# Mutations in a nanobody directed at polyketide cyclase

The target was polyketide cyclase: MWTYEHSVETQADADAVFALFSDVSRWPQWNSGVERMELDGPFAAGTGGTMTIPGGETMASKLIWVEEGHGFEDETAVPDAGVVVRVRHTLEAVDGGGTRITFHCAVDGPGAAEVGAMVTADFPEVMAALGALAEGAR

The starting nanobody, numbered sequentially along its chain, was: EVQLVESGGGLVQPGGSLTLSCAASGFSVSLFHLAWYRQAPGKKRELVAYITRGGGTDYMKSVKGRFTISRDNAKNSVYLQMNSLRAEDTAVYYCAAFRKYLYPFYWGQGTLVTVSS

Modelled complex:
């Protein structure tokens, strides 16, 4: 199993950040790795959807855990590499106000190291943009 | 046809410098994260540096401060400036292009860098 984790802090509260997670139409505003995200149902565990990446390719994605105000986890299959990618996004309040945002990526299967690197390469800049966007929404 | 073609390798003395270039054809690098890997004889291929679509960079520890990766989307190219070269930098250097979730990477054929002791 290949894993990677990155954290940033934002002055925004956790509910402001979570609103940007749950409104998937806004994902391109902070996540440059996503051109479009469409869910087949509510923002809840078990809901499937389609993620479009820059360039127009699409892949199936599924929410496997959602806790309002606290985070969510998604799962994306990459069949050509024989792997499944899981990214858990968590929010924790910090002393003095604000929120720590953590993205934790886990990849299991034969192509895990390569796929993990490609998924997580932009996490620092995507997460910084998320924190900044959440602060502007205050 | 997708191609990545490296150039700029050669023989250089320790402490010297080289600039590697990689030109892409058949696709636009602007949609891709770009990287340089290297493989020394008898060793596994290792990541040297990458540059994201947004311009963020990272480097392996042994080259940080000596190597600089850059991209020029208008020329459909990625570069590696290598300074203060050491014998342990001797390897075949490969450029790679990758997008989130799209497997496999695009790979170049490689260019040899030899740092003579």
């Amino acid at each position: 199993m290949w894993t990677y984790e990155h954290s940033v802090e934002t002055q925004a509260d956790a509910d402001a950040v979570f609103a940007l997670f749950s409104d998937v139409s806004r994902w391109p505003q902070w996540n440059s790795g996503v051109e479009r995200m469409e869910l087949d149902g509510p923002f809840a565990a078990g809901t499937g959807g389609t993620m479009t990446i820059p360039g127009g390719e699409t892949m199936a994605s599924k929410l496997i855990w959602v806790e309002e105000g606290h985070g969510f986890e998604d799962e994306t299959a990459v069949p050509d590499a024989g792997v499944v990618v899981r990214v858990r996004h968590t929010l924790e309040a910090v002393d003095g106000g604000g929120t720590r945002i953590t993205f934790h990526c886990a990849v299991d299967g034969p192509g895990a190291a390569e796929v993990g690197a490609m998924v997580t390469a932009d996490f620092p800049e995507v997460m910084a943009a998320l924190g900044a966007l959440a602060e502007g929404a205050r | 046809e997708v191609q990545l073609v490296e150039s700029g390798g050669g023989l250089v003395q320790p402490g010297g410098s080289l600039t590697l270039s990689c030109a892409a054809s058949g696709f636009s690098v602007s949609l891709f994260h770009l990287a340089w890997y290297r493989q020394a004889p008898g060793k596994k291929r290792e990541l040297v540096a990458y540059i994201t679509r947004g311009g963020g960079t990272d480097y392996m520890k042994s080259v940080k401060g000596r190597f600089t990766i850059s991209r020029d989307n208008a020329k459909n190219s990625v570069y590696l400036q290598m300074n203060s070269l050491r014998a342990e930098d001797t390897a075949v250097y490969y450029c790679a292009a990758f997008r989130k979730y799209l497997y496999p990477f695009y790979w170049g054929q490689g260019t040899l860098v030899t740092v003579s002791s």

All structures and binding effects described here were computed, and none was measured.

## R99M/Y101M

In the binder's CDR3 loop, Arg99 formed a salt bridge with target Glu57 and a hydrogen bond to the Pro54 backbone. Binder Tyr101 lay against a largely nonpolar target patch of Met51, Met59, Thr76, Val78, Val85 and Val119.

Replacing both with methionine was predicted to be unfavorable, and the starting design remained the parent sequence. The mutant could not be placed reliably on the target. Loss of the charge pair may have contributed, although the mutations were not separated.

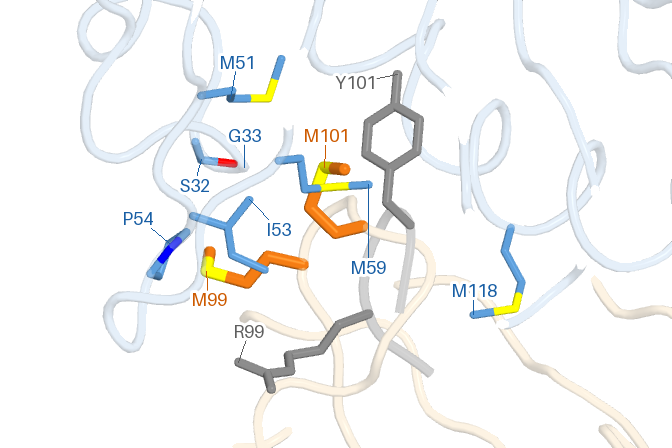
R99M/Y101M near target Ile53, Pro54 and Met59, with old side chains in gray, new ones in orange and target residues in blue. These views use one predicted model apiece and draw its polar contacts as dashes; the description keeps to bonds found in a majority of the models.

## Y101H/Y103T

This mutant replaced two binder tyrosines: Tyr101 on the nonpolar patch, and Tyr103, which touched target Asp80, Ala81, Val115 and Met118 and hydrogen-bonded to Glu114.

It was modelled as probably a worse binder and was set aside. No dependable binding geometry emerged. Two smaller, polar side chains may have covered the nonpolar surface poorly.

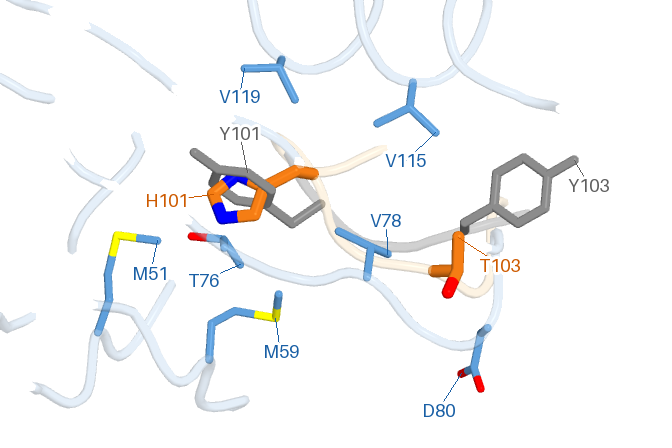
Y101H/Y103T with target Met59, Val78, Asp80 and Val115.

## S28D/D58N

Neither Ser28 in CDR1 nor Asp58 in CDR2 made persistent contact with the target.

Given S28D/D58N, binding was expected to improve, and the mutant became the parent sequence. The new residues made no lasting contacts either. Elsewhere, binder Thr52 gained contact with target Asp122, while binder Tyr103 lost its hydrogen bond to Glu114. These changes did not clearly explain the gain.

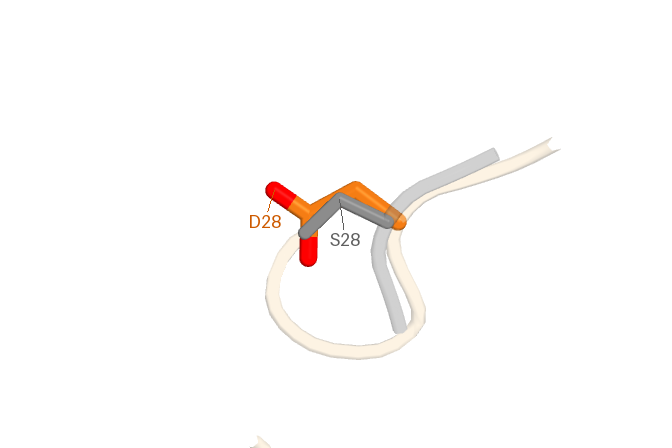
S28D, with no target residue near enough to be drawn.

## K100F/Y101I

Binder Lys100 rested against target Val119 and formed a salt bridge with Asp122, while the adjacent Tyr101 covered the nonpolar patch.

In the model, K100F/Y101I appeared to leave the nanobody far worse at binding, and it was discarded. Its position on the target was uncertain. Phenylalanine cannot pair with a carboxylate as lysine does, which plausibly accounted for part of the loss.

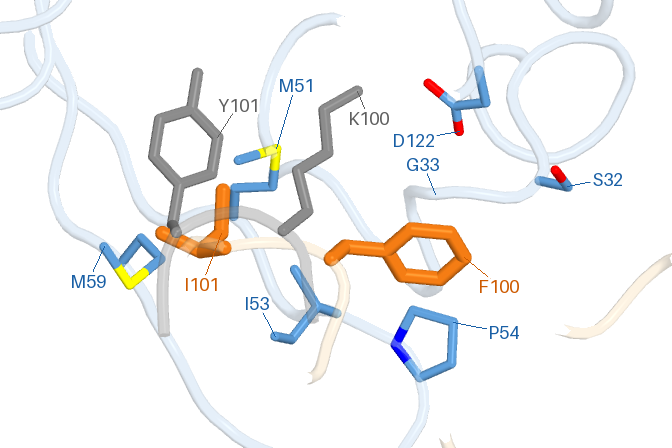
K100F/Y101I with target Met51, Met59 and Asp122.

## Y50T/Y101G

Tyr50 in CDR2 leaned on target Ala121 and hydrogen-bonded to its backbone. It became threonine, while binder Tyr101, on the nonpolar patch, became glycine.

The prediction was a large reduction in binding, so the parent sequence stood. No convincing complex was obtained. Removing two aromatic rings may have cost too much contact surface, but neither mutation could be blamed individually.

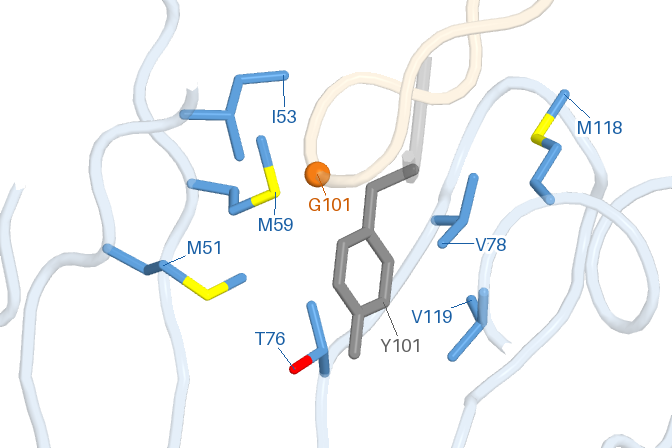
Y101G laid onto the parent's pose, with target Met59, Thr76 and Val119.

## K100N/Y101V

These mutations replaced binder Lys100, the partner of target Asp122, and binder Tyr101, which touched Met59, Val119 and their neighbors.

The computed effect was strongly unfavorable, and neither was kept. The bound arrangement was unresolved. Asparagine is polar but neutral, so a missing salt bridge was again a possible cause, confounded by the change at position 101.

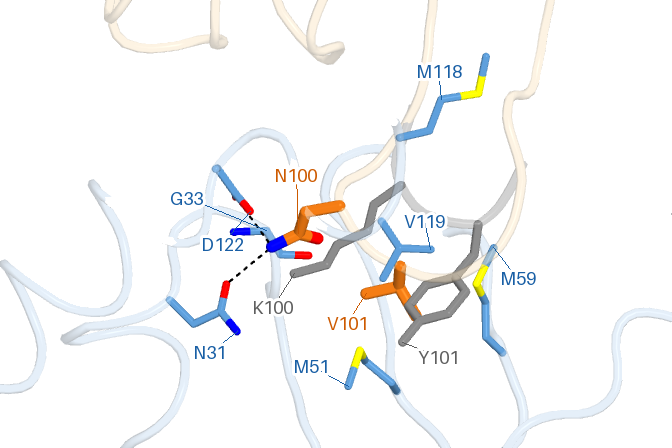
K100N/Y101V with target Met59, Val119 and Asp122.

## D28S/R99E

Binder Asp28, which had no stable target contact, reverted to serine. Binder Arg99, bonded to target Glu57 and the Pro54 backbone, became glutamate.

The mutant was predicted to be a poorer binder and was dropped. Ser28 remained out of contact, and Glu99 lay against target Ile53 without either of arginine's polar interactions. Binder His33 gained contact with Asp122, and binder Tyr103 regained its bond to Glu114. These gains apparently did not offset placing a negative charge near Glu57, although the reversion may also have mattered.

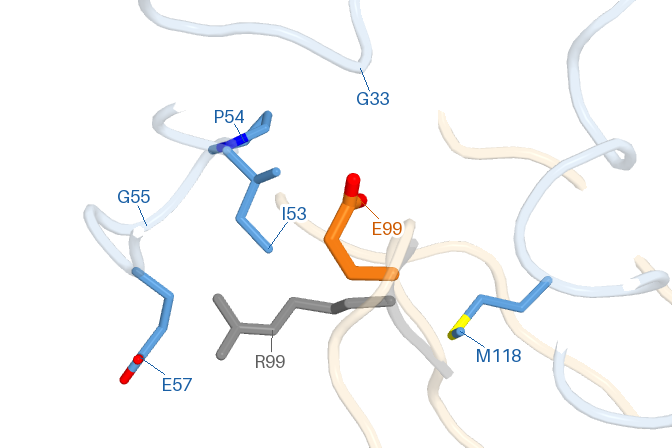
R99E with target Ile53, Pro54 and Glu57.

## T52I/K100M

Binder Thr52 touched target Ala121, Asp122 and Glu125, hydrogen-bonding to the last. Binder Lys100 paired with Asp122 in the same helical stretch.

With T52I/K100M, binding was expected to be greatly diminished, and the parent sequence was retained. The mutant had no well-defined placement. Both new side chains were nonpolar and probably left the two target carboxylates without suitable partners.

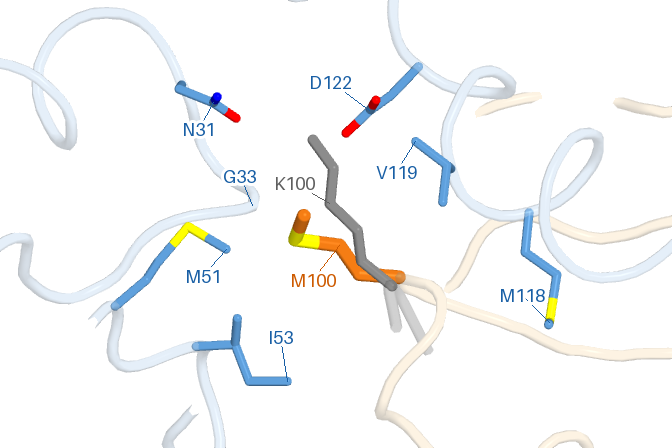
K100M with target Met118, Val119 and Asp122.

## T52K/Y101F

Binder Thr52, hydrogen-bonded to target Glu125, became lysine, and binder Tyr101, on the nonpolar patch, lost its hydroxyl group.

The pair appeared in the model to make a far worse binder and was rejected. No trustworthy contacts could be assigned. Although lysine's charge suits an acidic surface, its length may have fitted poorly where the compact threonine sat. The hydroxyl's contribution remained unknown.

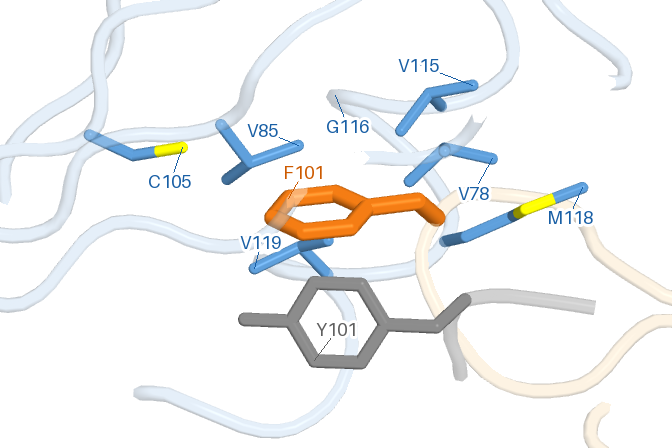
Y101F laid onto the parent's pose, with target Val78, Val85 and Val119.

## L31Q/F98V

Leu31 in CDR1 touched the target loop at Gly55, and Phe98 in CDR3 lay against the helical residues Met118 and Ala121.

L31Q/F98V was predicted to reduce binding sharply and was not carried forward. The mutant's orientation was indeterminate. A more polar residue at 31 and a smaller one at 98 may have weakened packing at two separate sites.

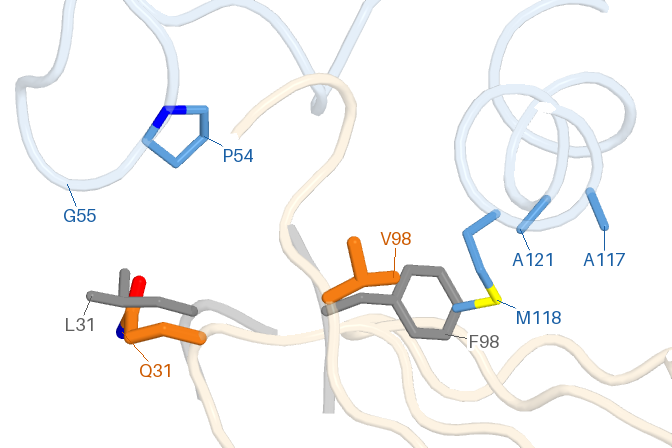
L31Q/F98V with target Pro54, Gly55, Met118 and Ala121.

## Y101G/P104R

Binder Tyr101, in contact with target Met51, Met59, Thr76, Val85 and Val119, became glycine. Binder Pro104, which had no regular partner on the target, became arginine.

The predicted effect was strongly favorable, and this mutant became the parent sequence. Gly101 only grazed target Ile53 and Met59, and Arg104 made no persistent contact, but the nanobody shifted. Its Tyr103 left Asp80 and Ala81 and now covered Met59, Thr76, Val78, Val85 and Val119, much of the patch vacated by Tyr101. Binder His33 gained contacts with Met118 and Asp122, framework Leu47 reached Met118, and Phe98 lost Ala121.

Adding glycine and removing proline may have freed CDR3 to rearrange. Y101G had accompanied a large predicted loss when paired with Y50T, so the gain could not be assigned to glycine alone.

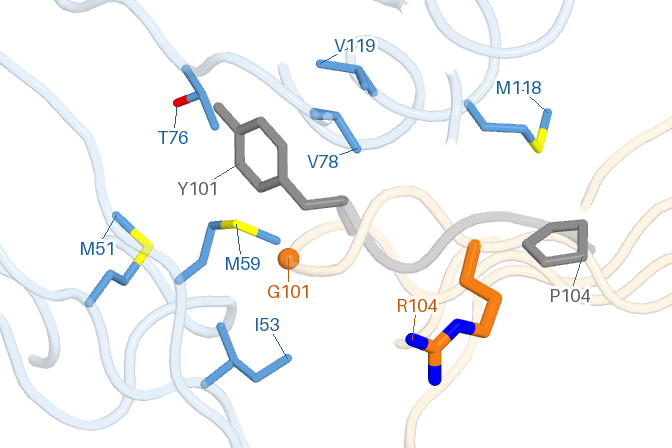
Y101G/P104R with target Ile53, Met59 and Val119.

## Y50D/L102Y

In the new parent sequence, Tyr50 lay against target Met118 and Ala121, and Leu102 against target Ile53 and Glu57.

The calculation marked Y50D/L102Y as probably a much worse binder, and it was abandoned. No reliable complex was found. Aspartate may have been ill suited to a nonpolar contact near acidic target residues, and tyrosine may have crowded the leucine site.

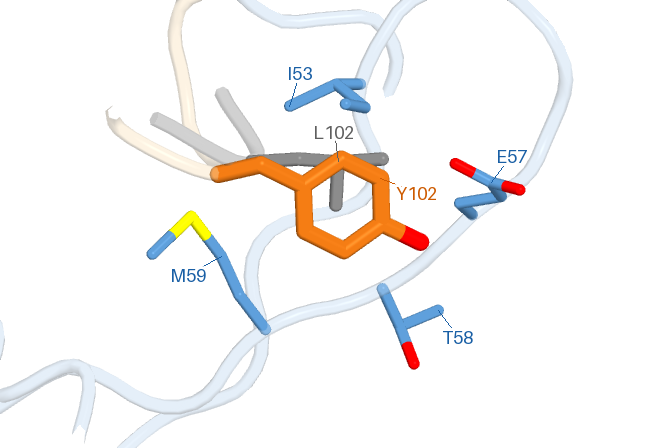
L102Y with target Ile53, Glu57, Thr58 and Met59.

## H33I/G101Y

Binder His33, touching target Met118 and Asp122, became isoleucine. Binder Gly101, which merely brushed Ile53 and Met59, returned to tyrosine.

Given these mutations, binding was expected to diminish, and the parent sequence was unchanged. Ile33 kept Met118 but lost Asp122. Tyr101 hydrogen-bonded to target Asn31 and touched Gly33, Val34, Met51, Ile53 and Met59, only partly its former site. The lost histidine contact or reduced loop freedom may have outweighed these additions.

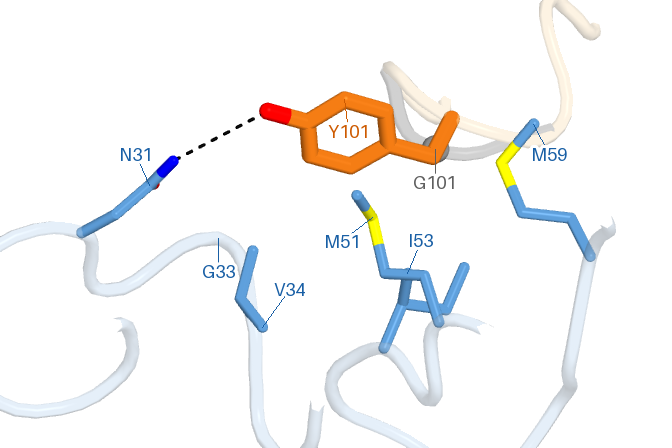
G101Y with target Asn31, Val34, Met51 and Ile53.

## F98D/Y103T

Binder Phe98 rested on target Met118 and Val119, and binder Tyr103 covered the nonpolar patch around Val78 and Val85.

As modelled, F98D/Y103T left the nanobody far worse at binding, and it was not adopted. Its contacts could not be established. A carboxylate and a short polar side chain were probably poor substitutes for aromatic rings on this hydrophobic surface.

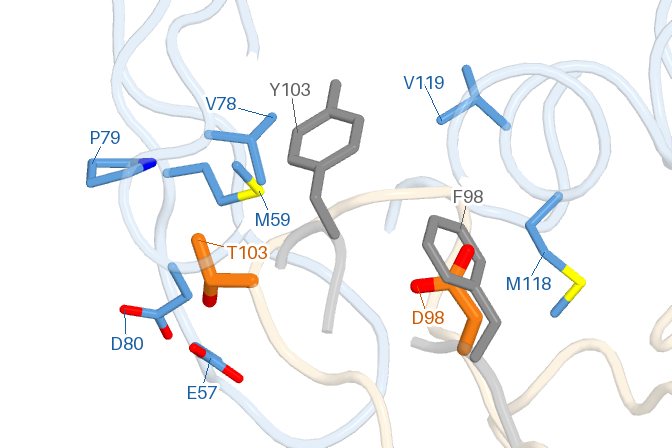
F98D/Y103T with target Met59, Val78, Met118 and Val119.

## L31N/L102N

Binder Leu31 touched target Pro54 and Gly55, and binder Leu102 touched Ile53 and Glu57.

Changing both to asparagine was predicted to reduce binding greatly, and the parent sequence was kept. Asn31 scarcely reached Pro54. Asn102 stayed against Glu57 and hydrogen-bonded to it, but lost Ile53. The new bond apparently did not repay the lost nonpolar packing.

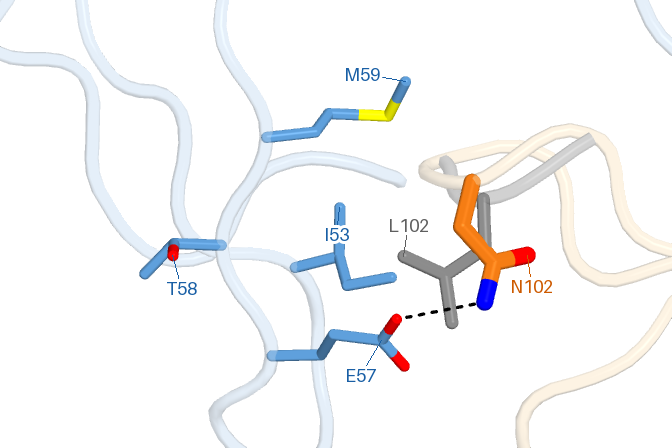
L102N with target Ile53, Glu57 and Met59.

## The final design and the target's preferences

The best design carried S28D/D58N/Y101G/P104R: EVQLVESGGGLVQPGGSLTLSCAASGFDVSLFHLAWYRQAPGKKRELVAYITRGGGTNYMKSVKGRFTISRDNAKNSVYLQMNSLRAEDTAVYYCAAFRKGLYRFYWGQGTLVTVSS

It was predicted to bind far better than the starting nanobody, with a confidently modelled interface.

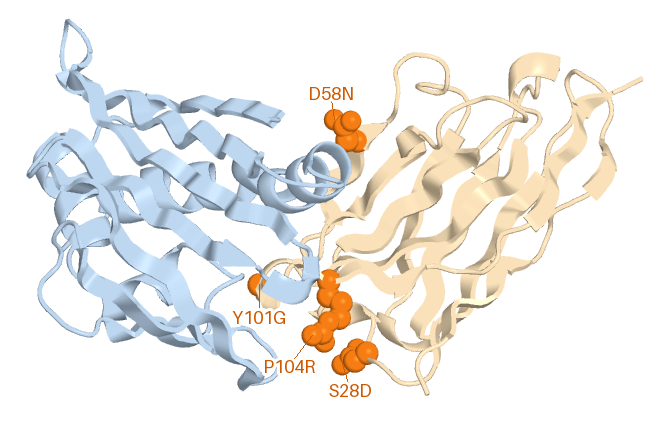
The final complex, with the target in pale blue, the binder in pale orange and side chains that differ from the start as orange spheres.

The predictions favored aromatic binder residues on the target's nonpolar surface: Tyr103 on the patch around Met59, Val78 and Val85, and Tyr50, Phe98 and Phe105 around Met118, supported by His33 and Leu47. They also favored leucines at binder positions 31 and 102, against the target segment from Ile53 to Glu57.

The target's acidic residues were best matched by basic or hydrogen-bonding partners: Arg99 for Glu57, Lys100 for Asp122 and the compact Thr52 for Glu125. Gly101 and Arg104 were favored together, possibly for their effect on loop shape.

Because all mutations came in pairs, these single-position preferences remained inferences. The predictions argued against removing the positive charges at 99 and 100, enlarging residue 52, making the contact leucines polar, or replacing the rings at 50, 98 and 103 with small or acidic side chains.